The starting design was a 116-residue nanobody (VHH) modelled against an HMA domain-containing protein from Marchantiales, and it met the target with all three CDRs and part of its framework. Everything said here about binding, structures and outcomes alike, comes from computed predictions rather than measurements.

Target sequence, possibly one domain of the protein: MSNSGYNEFFNYMPQLVQEDGSSDEDEGLITVVLKMPLLTDESEERVQQKLKAVEGVSSVHIDVTRHKVTVKGTAEPATVLAKARKVMPQTELW

Starting design: QVQLQESGGGLVQAGGSLRLSCVASGRTDGIGNMVWFRQAPGKERKFVAAIYGEDTIYAESVKGRFTISRDNAKNTVHLQMNSLKPEDTAVYYCHSVDWPLDEVYWGKGTQVTVSS

Folding the sequences together gives this model.
């Protein structure tokens, strides 16, 4: 399990392992970047909450004007994408 | 580079209608969505409506009154604004993102003024 918890108002949730550079020495942190084309300022909080709840997610950063969502943690990209698609089916990997 | 140009703004009485257009030019092949934002005097720019492929979404304050649509050529997006209210008064901006290049584009804006 990758390290580097996110230490804000969320409890310790309890951080790219690129496919071609698969080994970060002791972290296994993964960055998943999503495009969510219908993301709006009215949906931002809901998306944040849904993705933060995924096992292994440490942080979620949302850039509403770019429709860009960056998810960091140990969760697998396919898992993150599937969860995001339950919120917005048009979601794709960046 | 992509350039976005809005048109169709103006002065209209409450209850009236306006149709805004946004024309995209330049290298538009990386643009996936088209979005309208608006900025009222003294306020932050806020989402109005977006279109992505055949999918559309609207801000709650405009649902049922505004309709976003796209021409077949995909270079022009329209915002049909019906049942206009004084609180719709704002500069309306067209916006898009080229996701592969991570580039953001904004138009210059078109003023919409709704008098009571």
């Amino acid at each position: 399990m990758s390290n580097s918890g996110y230490n804000e108002f969320f409890n310790y949730m309890p951080q790219l392992v690129q496919e071609d550079g698969s080994s970060d020495e002791d972290e296994g942190l993964i960055t998943v970047v999503l495009k969510m084309p219908l993301l709006t300022d009215e949906s931002e909080e809901r998306v944040q909450q849904k993705l933060k709840a995924v096992e292994g997610v440490s942080s979620v950063h949302i850039d509403v004007t770019r429709h860009k969502v960056t998810v960091k943690g140990t969760a697998e990209p396919a898992t993150v994408l599937a969860k995001a698609r339950k919120v917005m089916p048009q979601t794709e990997l960046w | 580079q992509v350039q976005l140009q809005e048109s169709g703004g103006g002065l209209v009485q409450a209850g009236g209608s306006l149709r805004l257009s946004c024309v995209a030019s330049g290298r538009t092949d990386g643009i996936g969505n088209m979005v309208w934002f608006r900025q009222a005097p003294g306020k932050e720019r806020k989402f109005v409506a977006a279109i992505y492929g055949e999918d559309t979404i609207y801000a709650e304050s405009v649902k049922g009154r505004f309709t976003i649509s796209r021409d077949n050529a995909k270079n022009t997006v329209h915002l049909q604004m019906n049942s206009l209210k004084p609180e719709d008064t704002a500069v309306y901006y067209c916006h898009s993102v080229d996701w592969p290049l991570d580039e953001v584009y904004w138009g210059k804006g078109t003023q919409v003024t709704v008098s009571s």

Residues are numbered sequentially along each chain, not by an antibody scheme. In CDR3, Trp99 lay against the target's Lys35, Pro37, His67 and Trp94, while Val97, Asp102 and Val104 gathered around the target's Arg66, and His95 met its Thr65. Asn33 of CDR1 reached the target's Pro37 and His67. Tyr52, Asp55 and Ile57 of CDR2 covered the target's Pro37, Leu38, Thr40 and Gln90. From the framework, Phe47 and Glu60 met the target's Thr40 to Glu42 stretch, and Trp106 touched its Thr65. Each trial was made on the baseline, the best design up to that point, and compared with it.

The W99E variant of trial 1 showed greatly reduced predicted binding. Trp99 had spread its indole over the target's Lys35, Pro37, His67 and Trp94 and had hydrogen-bonded to the backbone of Arg66. The variant could not be placed reliably, but a smaller, charged glutamate probably left that broad patch uncovered.

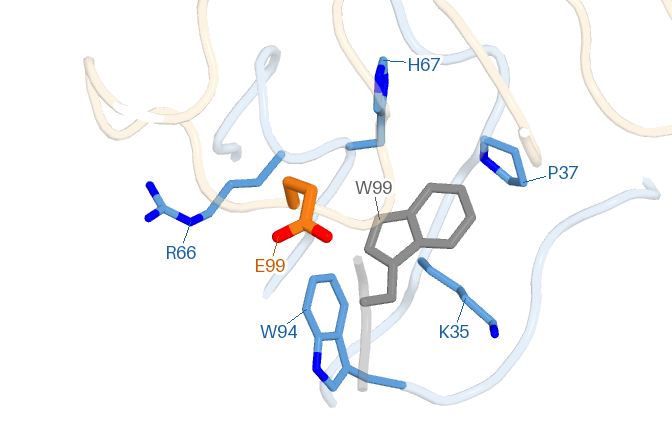
W99E laid onto the baseline pose near the target's Lys35, Pro37, Arg66, His67 and Trp94, with the old side chain gray, the new one orange and target residues blue. Here and below, any dashes link polar atoms that lie close in one sampled model; the text follows the consensus of the predictions, so the two can differ.

In trial 2, A59S seemed to leave predicted affinity about where it was. Alanine and serine at this CDR2 position both only grazed the target's Glu42, so the added hydroxyl found no clear partner. The binder's Ile57 also lost its contact with the target's Thr40. The substitution was not kept.

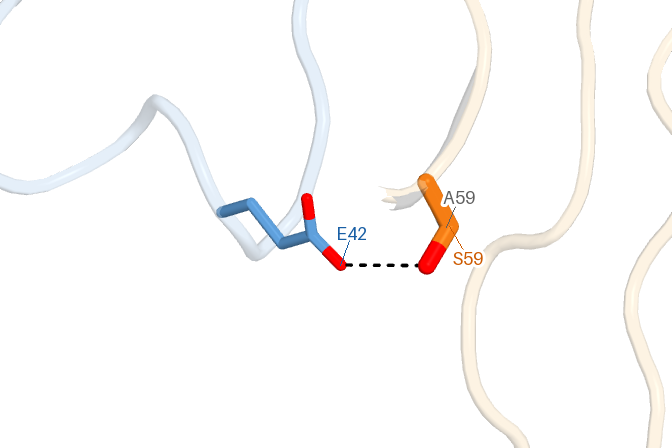
A59S beside the target's Glu42, with the old binder laid onto the new pose.

Trial 3 combined I57N, V97Y and W99F, which worsened predicted binding sharply. Ile57 had rested on the target's Leu38 and Thr40, Val97 on Arg66, and Trp99 on the patch around His67. Asparagine offers less nonpolar surface than isoleucine, and phenylalanine lacks the indole's hydrogen-bond donor. With no dependable model of the complex, the loss could not be assigned to any one substitution.

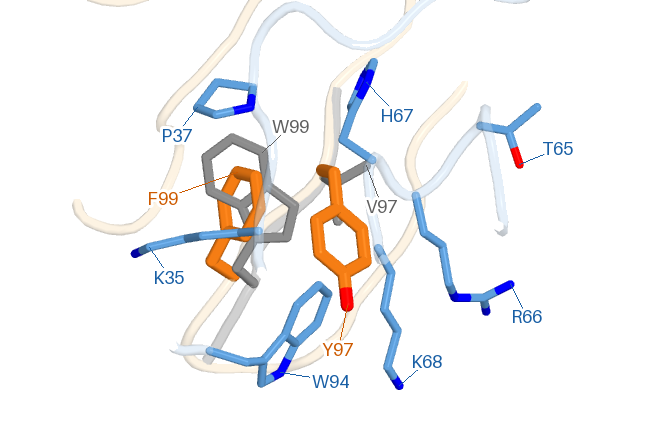
W99F and V97Y laid onto the baseline pose near the target's Lys35, Pro37, Arg66, His67 and Trp94.

The N33V and D55I variant of trial 4 showed improved predicted binding. Asn33 had hydrogen-bonded to the target's His67 and the backbone of Pro37, whereas Val33 simply sat against His67. Asp55 had hydrogen-bonded to the target's Gln90, whereas Ile55 lay along both Gln90 and Leu38. Burying nonpolar surface may have been worth more than those hydrogen bonds, although the share of each substitution was unknown. Despite the loss of Ile57's contact with the target's Thr40, this became the baseline.

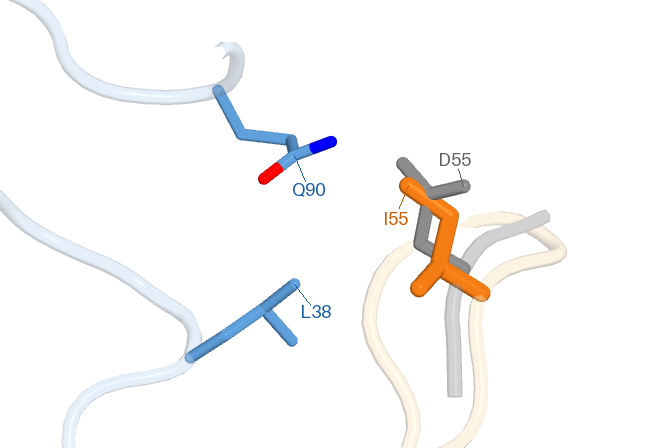
D55I with the target's Leu38 and Gln90.

Y58H, in trial 5, appeared to leave predicted affinity essentially unchanged. Both rings at this CDR2 position only brushed the target's Glu42, so there was probably little to gain or lose. Tyr58 was retained.

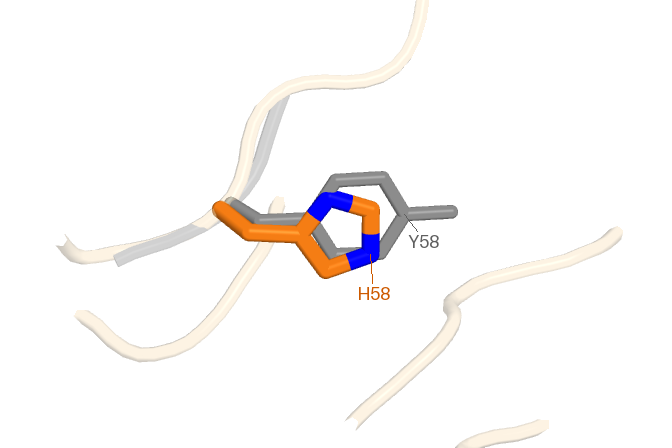
Y58H, with no target residue close enough to be drawn.

Trial 6 paired Y58K with H95Y, which weakened predicted binding greatly and left the binder's position uncertain. Tyr58 had been marginal, but His95 had leaned on the target's Thr65 and hydrogen-bonded to its backbone. A longer tyrosine might not reproduce that geometry, though the lysine could equally have been responsible.

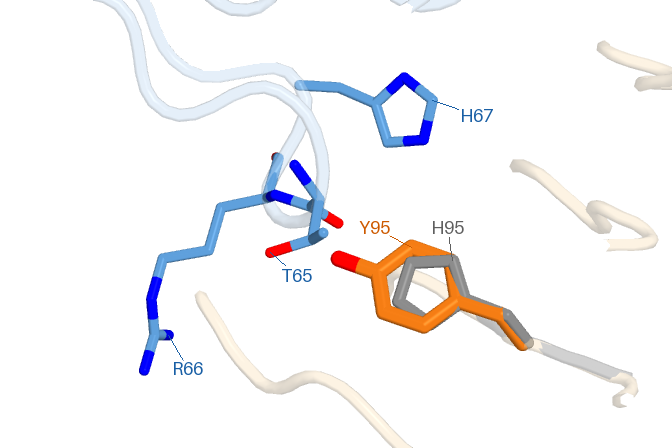
H95Y laid onto the baseline pose near the target's Thr65, Arg66 and His67.

The W99Q variant of trial 7 showed much poorer predicted binding, with no trustworthy placement. Glutamine can donate hydrogen bonds, but it cannot match the indole's coverage of the target's Lys35, Pro37, His67 and Trp94. Since neutral glutamine failed as glutamate had, the missing ring seemed a likelier cause than charge.

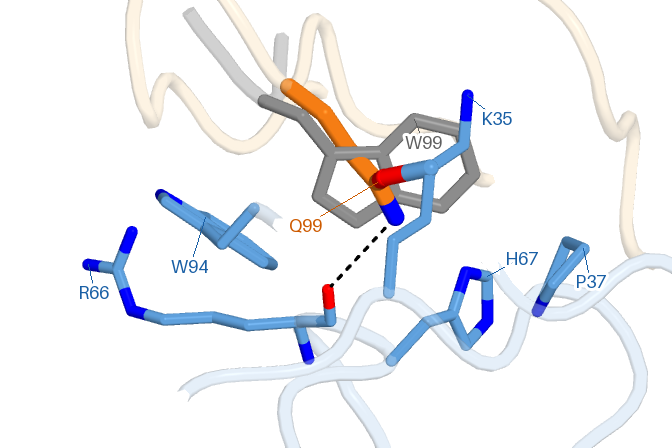
W99Q with the target's Lys35, Pro37, Arg66, His67 and Trp94.

In trial 8, Y52M with I57M seemed to leave predicted affinity far lower. Tyr52 had lain against the target's Pro37 and Gln90, and Ile57 against Leu38. Methionine is nonpolar but flexible, and may have been a poor stand-in for a flat ring or a branched chain. No settled binding mode emerged to test that idea.

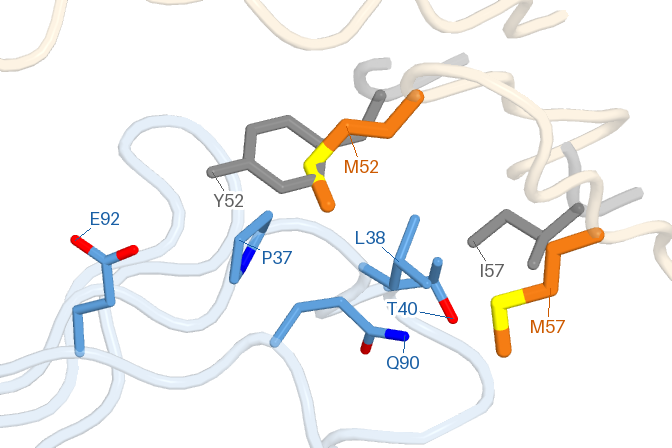
Y52M and I57M near the target's Pro37, Leu38, Thr40, Gln90 and Glu92.

Trial 9 brought I57V and D102N, which worsened predicted binding considerably. Val57 kept the contact with the target's Leu38 and also reached Thr40. Asp102 had formed salt bridges with the target's Arg66 and Lys68, along with a backbone hydrogen bond to Arg66 and a contact with Trp94. Asn102 retained only hydrogen bonding to Arg66. Losing a negative charge beside basic residues was the likelier explanation, though it was not tested alone.

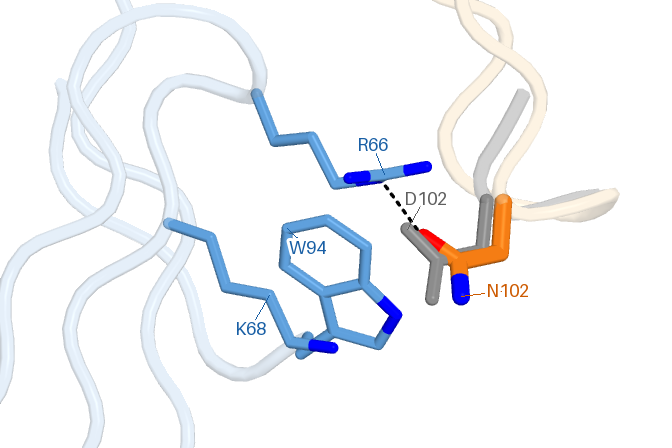
D102N with the target's Arg66, Lys68 and Trp94.

The A59S, V97Y and W99Q variant of trial 10 showed stronger predicted binding. Where Val97 had touched only the target's Arg66, Tyr97 extended across Arg66, His67 and Trp94. Gln99 kept just the Trp94 contact of the former tryptophan. Ser59 now hydrogen-bonded to the target's Glu42, and Val33 gained contact with Pro37, while Asp102 was left with only its salt bridge to Arg66.

W99Q alone had been very damaging and A59S alone neutral, so the tyrosine plausibly took over the role of the lost aromatic ring. V97Y had fared badly in trial 3, but there it came with Asn57 and a bulky Phe99. All three substitutions entered the baseline.

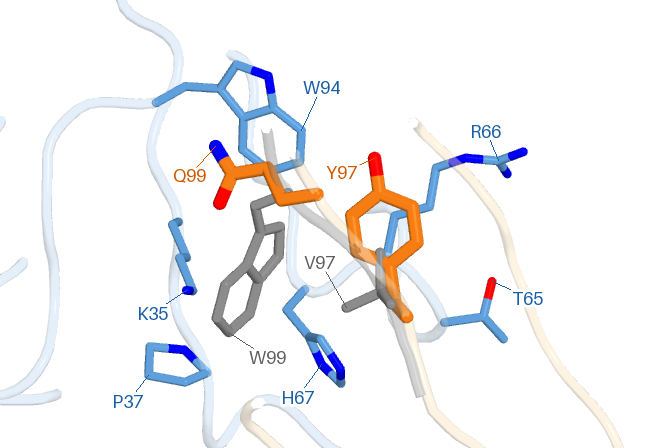
W99Q and V97Y with the target's Lys35, Pro37, Thr65, Arg66, His67 and Trp94.

V35A, I55F and V104P, in trial 11, appeared to leave predicted affinity much lower. The binder's Val35 in CDR1 had scarcely reached the target's His67, Ile55 had fitted against Leu38 and Gln90, and Val104 against Arg66. Phenylalanine might have been too large, or proline might have distorted CDR3, but the modelled complex was too uncertain to tell.

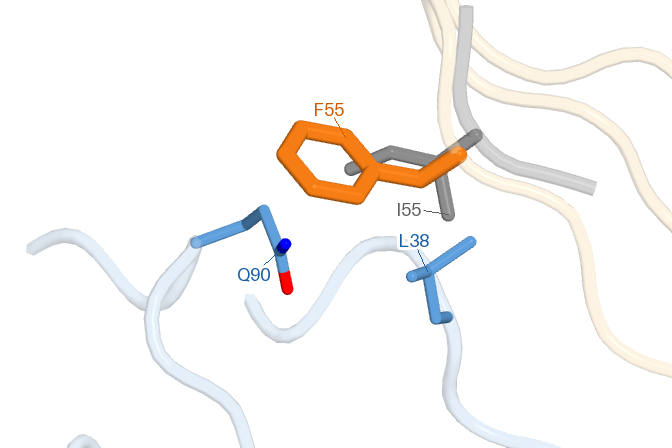
I55F with the target's Leu38 and Gln90.

Trial 12 joined Y58K and S59N, which reduced predicted binding substantially. Lys58 made no lasting contact where tyrosine had skimmed the target's Glu42. Asn59 hydrogen-bonded to Glu42, as serine had, and also pressed against it, but the binder's Glu60 lost its backbone hydrogen bond to that residue. A local shift may have been costly, though these contacts hardly explained so large a drop.

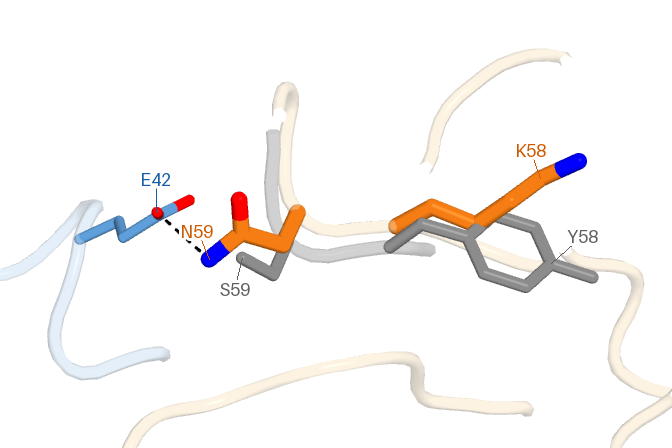
S59N and Y58K with the target's Glu42.

The Y97D variant of trial 13 showed far weaker predicted binding. Asp97 formed a salt bridge with the target's Lys35, and Asp102 regained its bridge to Lys68. However, the ring's contacts with the target's Arg66, His67 and Trp94 disappeared, as did Tyr52's contact with Gln90. Ion pairs apparently could not replace aromatic coverage here.

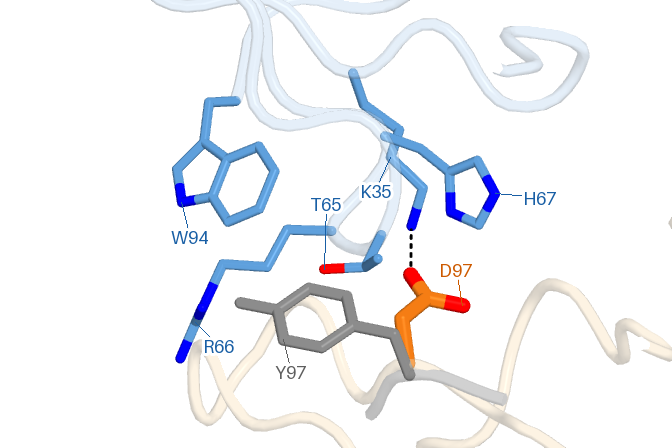
Y97D with the target's Lys35, Thr65, Arg66, His67 and Trp94.

In trial 14, S59K seemed to leave predicted affinity lower. Lysine lay against the target's Glu42 and replaced serine's hydrogen bond with a salt bridge. The binder's Tyr52 and Trp106 also picked up contacts with the target's Leu38 and Thr65, respectively. These gains did not account for the decline, although immobilizing and desolvating a long, charged side chain may have cost more than the bridge returned.

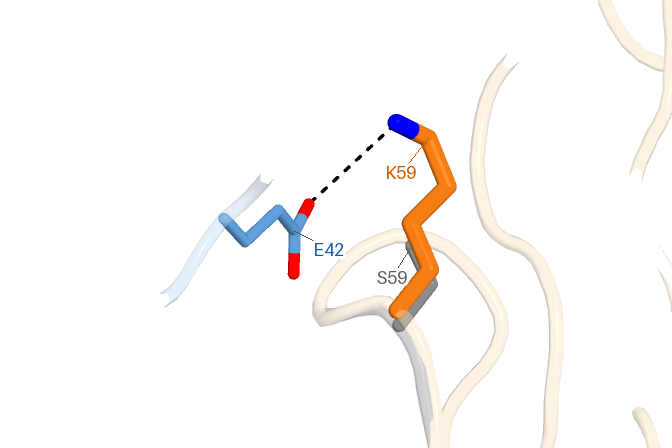
S59K with the target's Glu42.

Trial 15 grouped Y52M, Q99E and D102Y, which cut predicted binding severely and gave no credible arrangement of the complex. The substitutions removed the ring facing the target's Pro37 and Gln90, put a charge beside Trp94, and took away the acidic partner of Arg66. Any of these could have contributed.

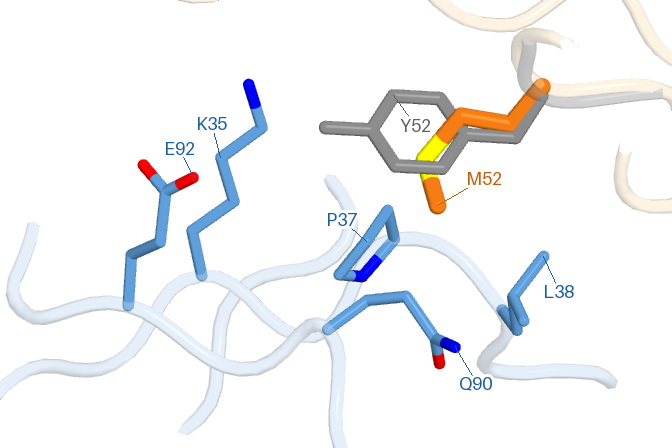
Y52M laid onto the baseline pose near the target's Lys35, Pro37, Leu38, Gln90 and Glu92.

The Y52I, I55Q and S59H variant of trial 16 showed greatly diminished predicted binding and could not be positioned with confidence. Tyr52 and Ile55 had together covered the target's Pro37, Leu38 and Gln90, and Ser59 had hydrogen-bonded to Glu42. Dropping the ring and making position 55 polar probably eroded that nonpolar cover, though the histidine could also have mattered.

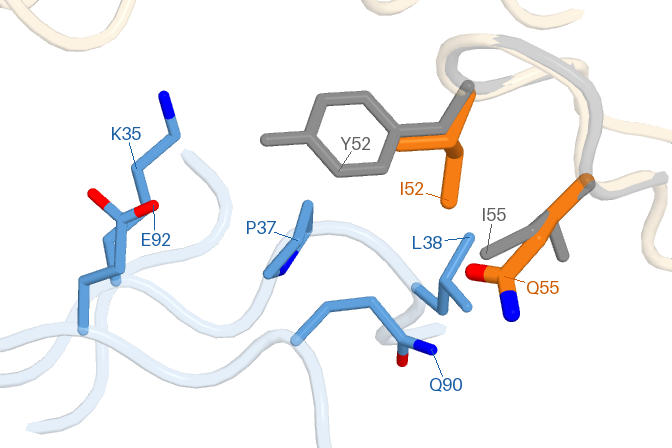
Y52I and I55Q laid onto the baseline pose near the target's Lys35, Pro37, Leu38, Gln90 and Glu92.

Y97K, in trial 17, appeared to leave predicted affinity far lower, with no reliable model of the bound state. Lysine offered no flat face for the target's Arg66, His67 and Trp94, and it would have brought a positive charge near Arg66. Since aspartate had also done badly, loss of the ring was the simplest shared explanation.

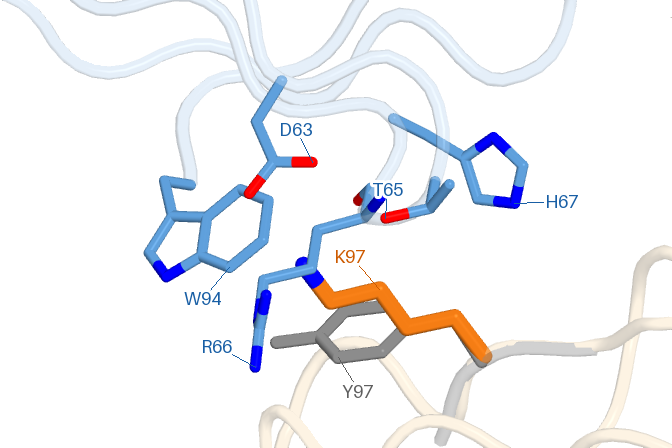
Y97K laid onto the baseline pose near the target's Asp63, Thr65, Arg66, His67 and Trp94.

Trial 18 coupled S59G with Y97Q, which worsened predicted binding drastically and left the pose unresolved. Glycine removed the hydroxyl that had bonded to the target's Glu42, and glutamine removed the ring over Arg66, His67 and Trp94. The earlier results at position 97 pointed to the ring, without excluding a cost from the glycine.

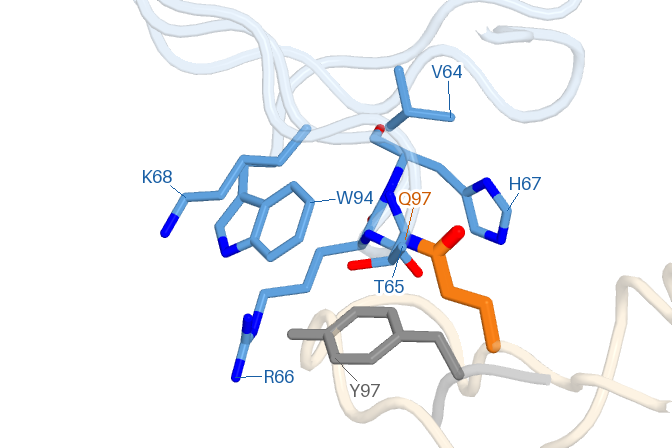
Y97Q laid onto the baseline pose near the target's Thr65, Arg66, His67, Lys68 and Trp94.

The G32D variant of trial 19 showed improved predicted binding. Gly32 in CDR1 had made no stable contact, whereas Asp32 formed a salt bridge with the target's Lys35. Asp97 had reached the same lysine in trial 13 at the expense of the tyrosine. Here the bridge displaced no existing contact, which probably explained the benefit, and the substitution was kept.

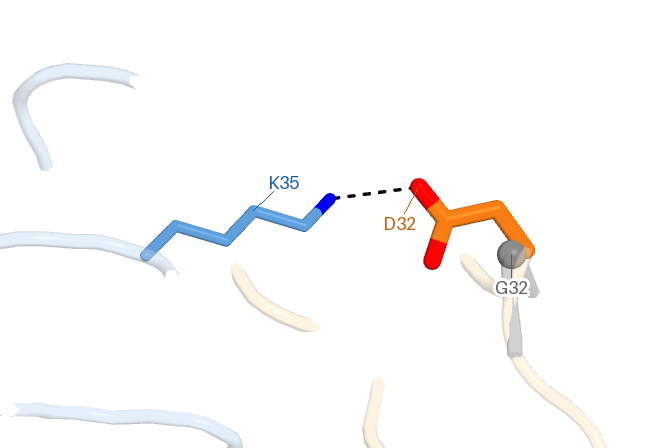
G32D with the target's Lys35.

This variant was the best design overall, carrying G32D, N33V, D55I, A59S, V97Y and W99Q. Its interface was modelled with confidence, and it was predicted to bind far better than the starting design.

Final design: QVQLQESGGGLVQAGGSLRLSCVASGRTDGIDVMVWFRQAPGKERKFVAAIYGEITIYSESVKGRFTISRDNAKNTVHLQMNSLKPEDTAVYYCHSYDQPLDEVYWGKGTQVTVSS

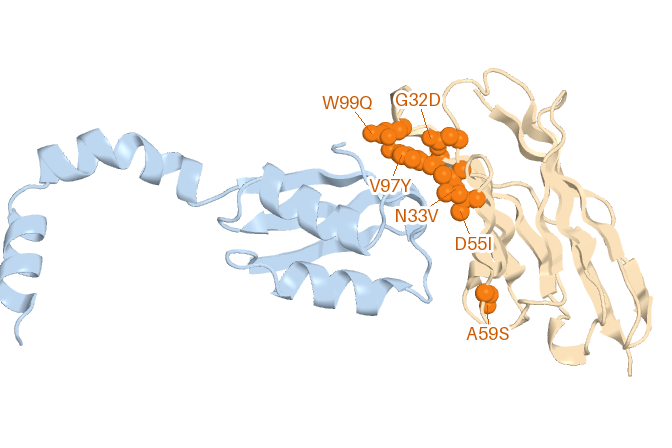
The whole final complex, with the target pale blue, the binder pale orange and the side chains that differ from the start as orange spheres.

The predictions favored, above all, an aromatic ring from CDR3 over the target's His67 and Trp94. Trp99 supplied it at first, and Tyr97 later, with glutamine at 99. They also favored nonpolar cover for the target's Pro37, Leu38 and Gln90 from Val33, Tyr52, Ile55 and Ile57, although these positions were only changed in combinations. Around those patches, the best design placed acids at 32 and 102 opposite the target's Lys35 and Arg66, and a small hydroxyl at 59 beside Glu42. It retained His95 at the target's Thr65, Val104 at Arg66, and the framework contacts of Phe47 and Glu60 with the loop from Thr40 to Glu42.

The predictions disfavored removing the CDR3 ring without supplying another, and lengthening position 59 to lysine. Every combination that replaced Tyr52, Ile57 or Asp102, or put lysine at 58, also fared poorly. A new salt bridge did not guarantee a gain, and it was predicted to help only where it was added at an unused position with the existing contacts left intact.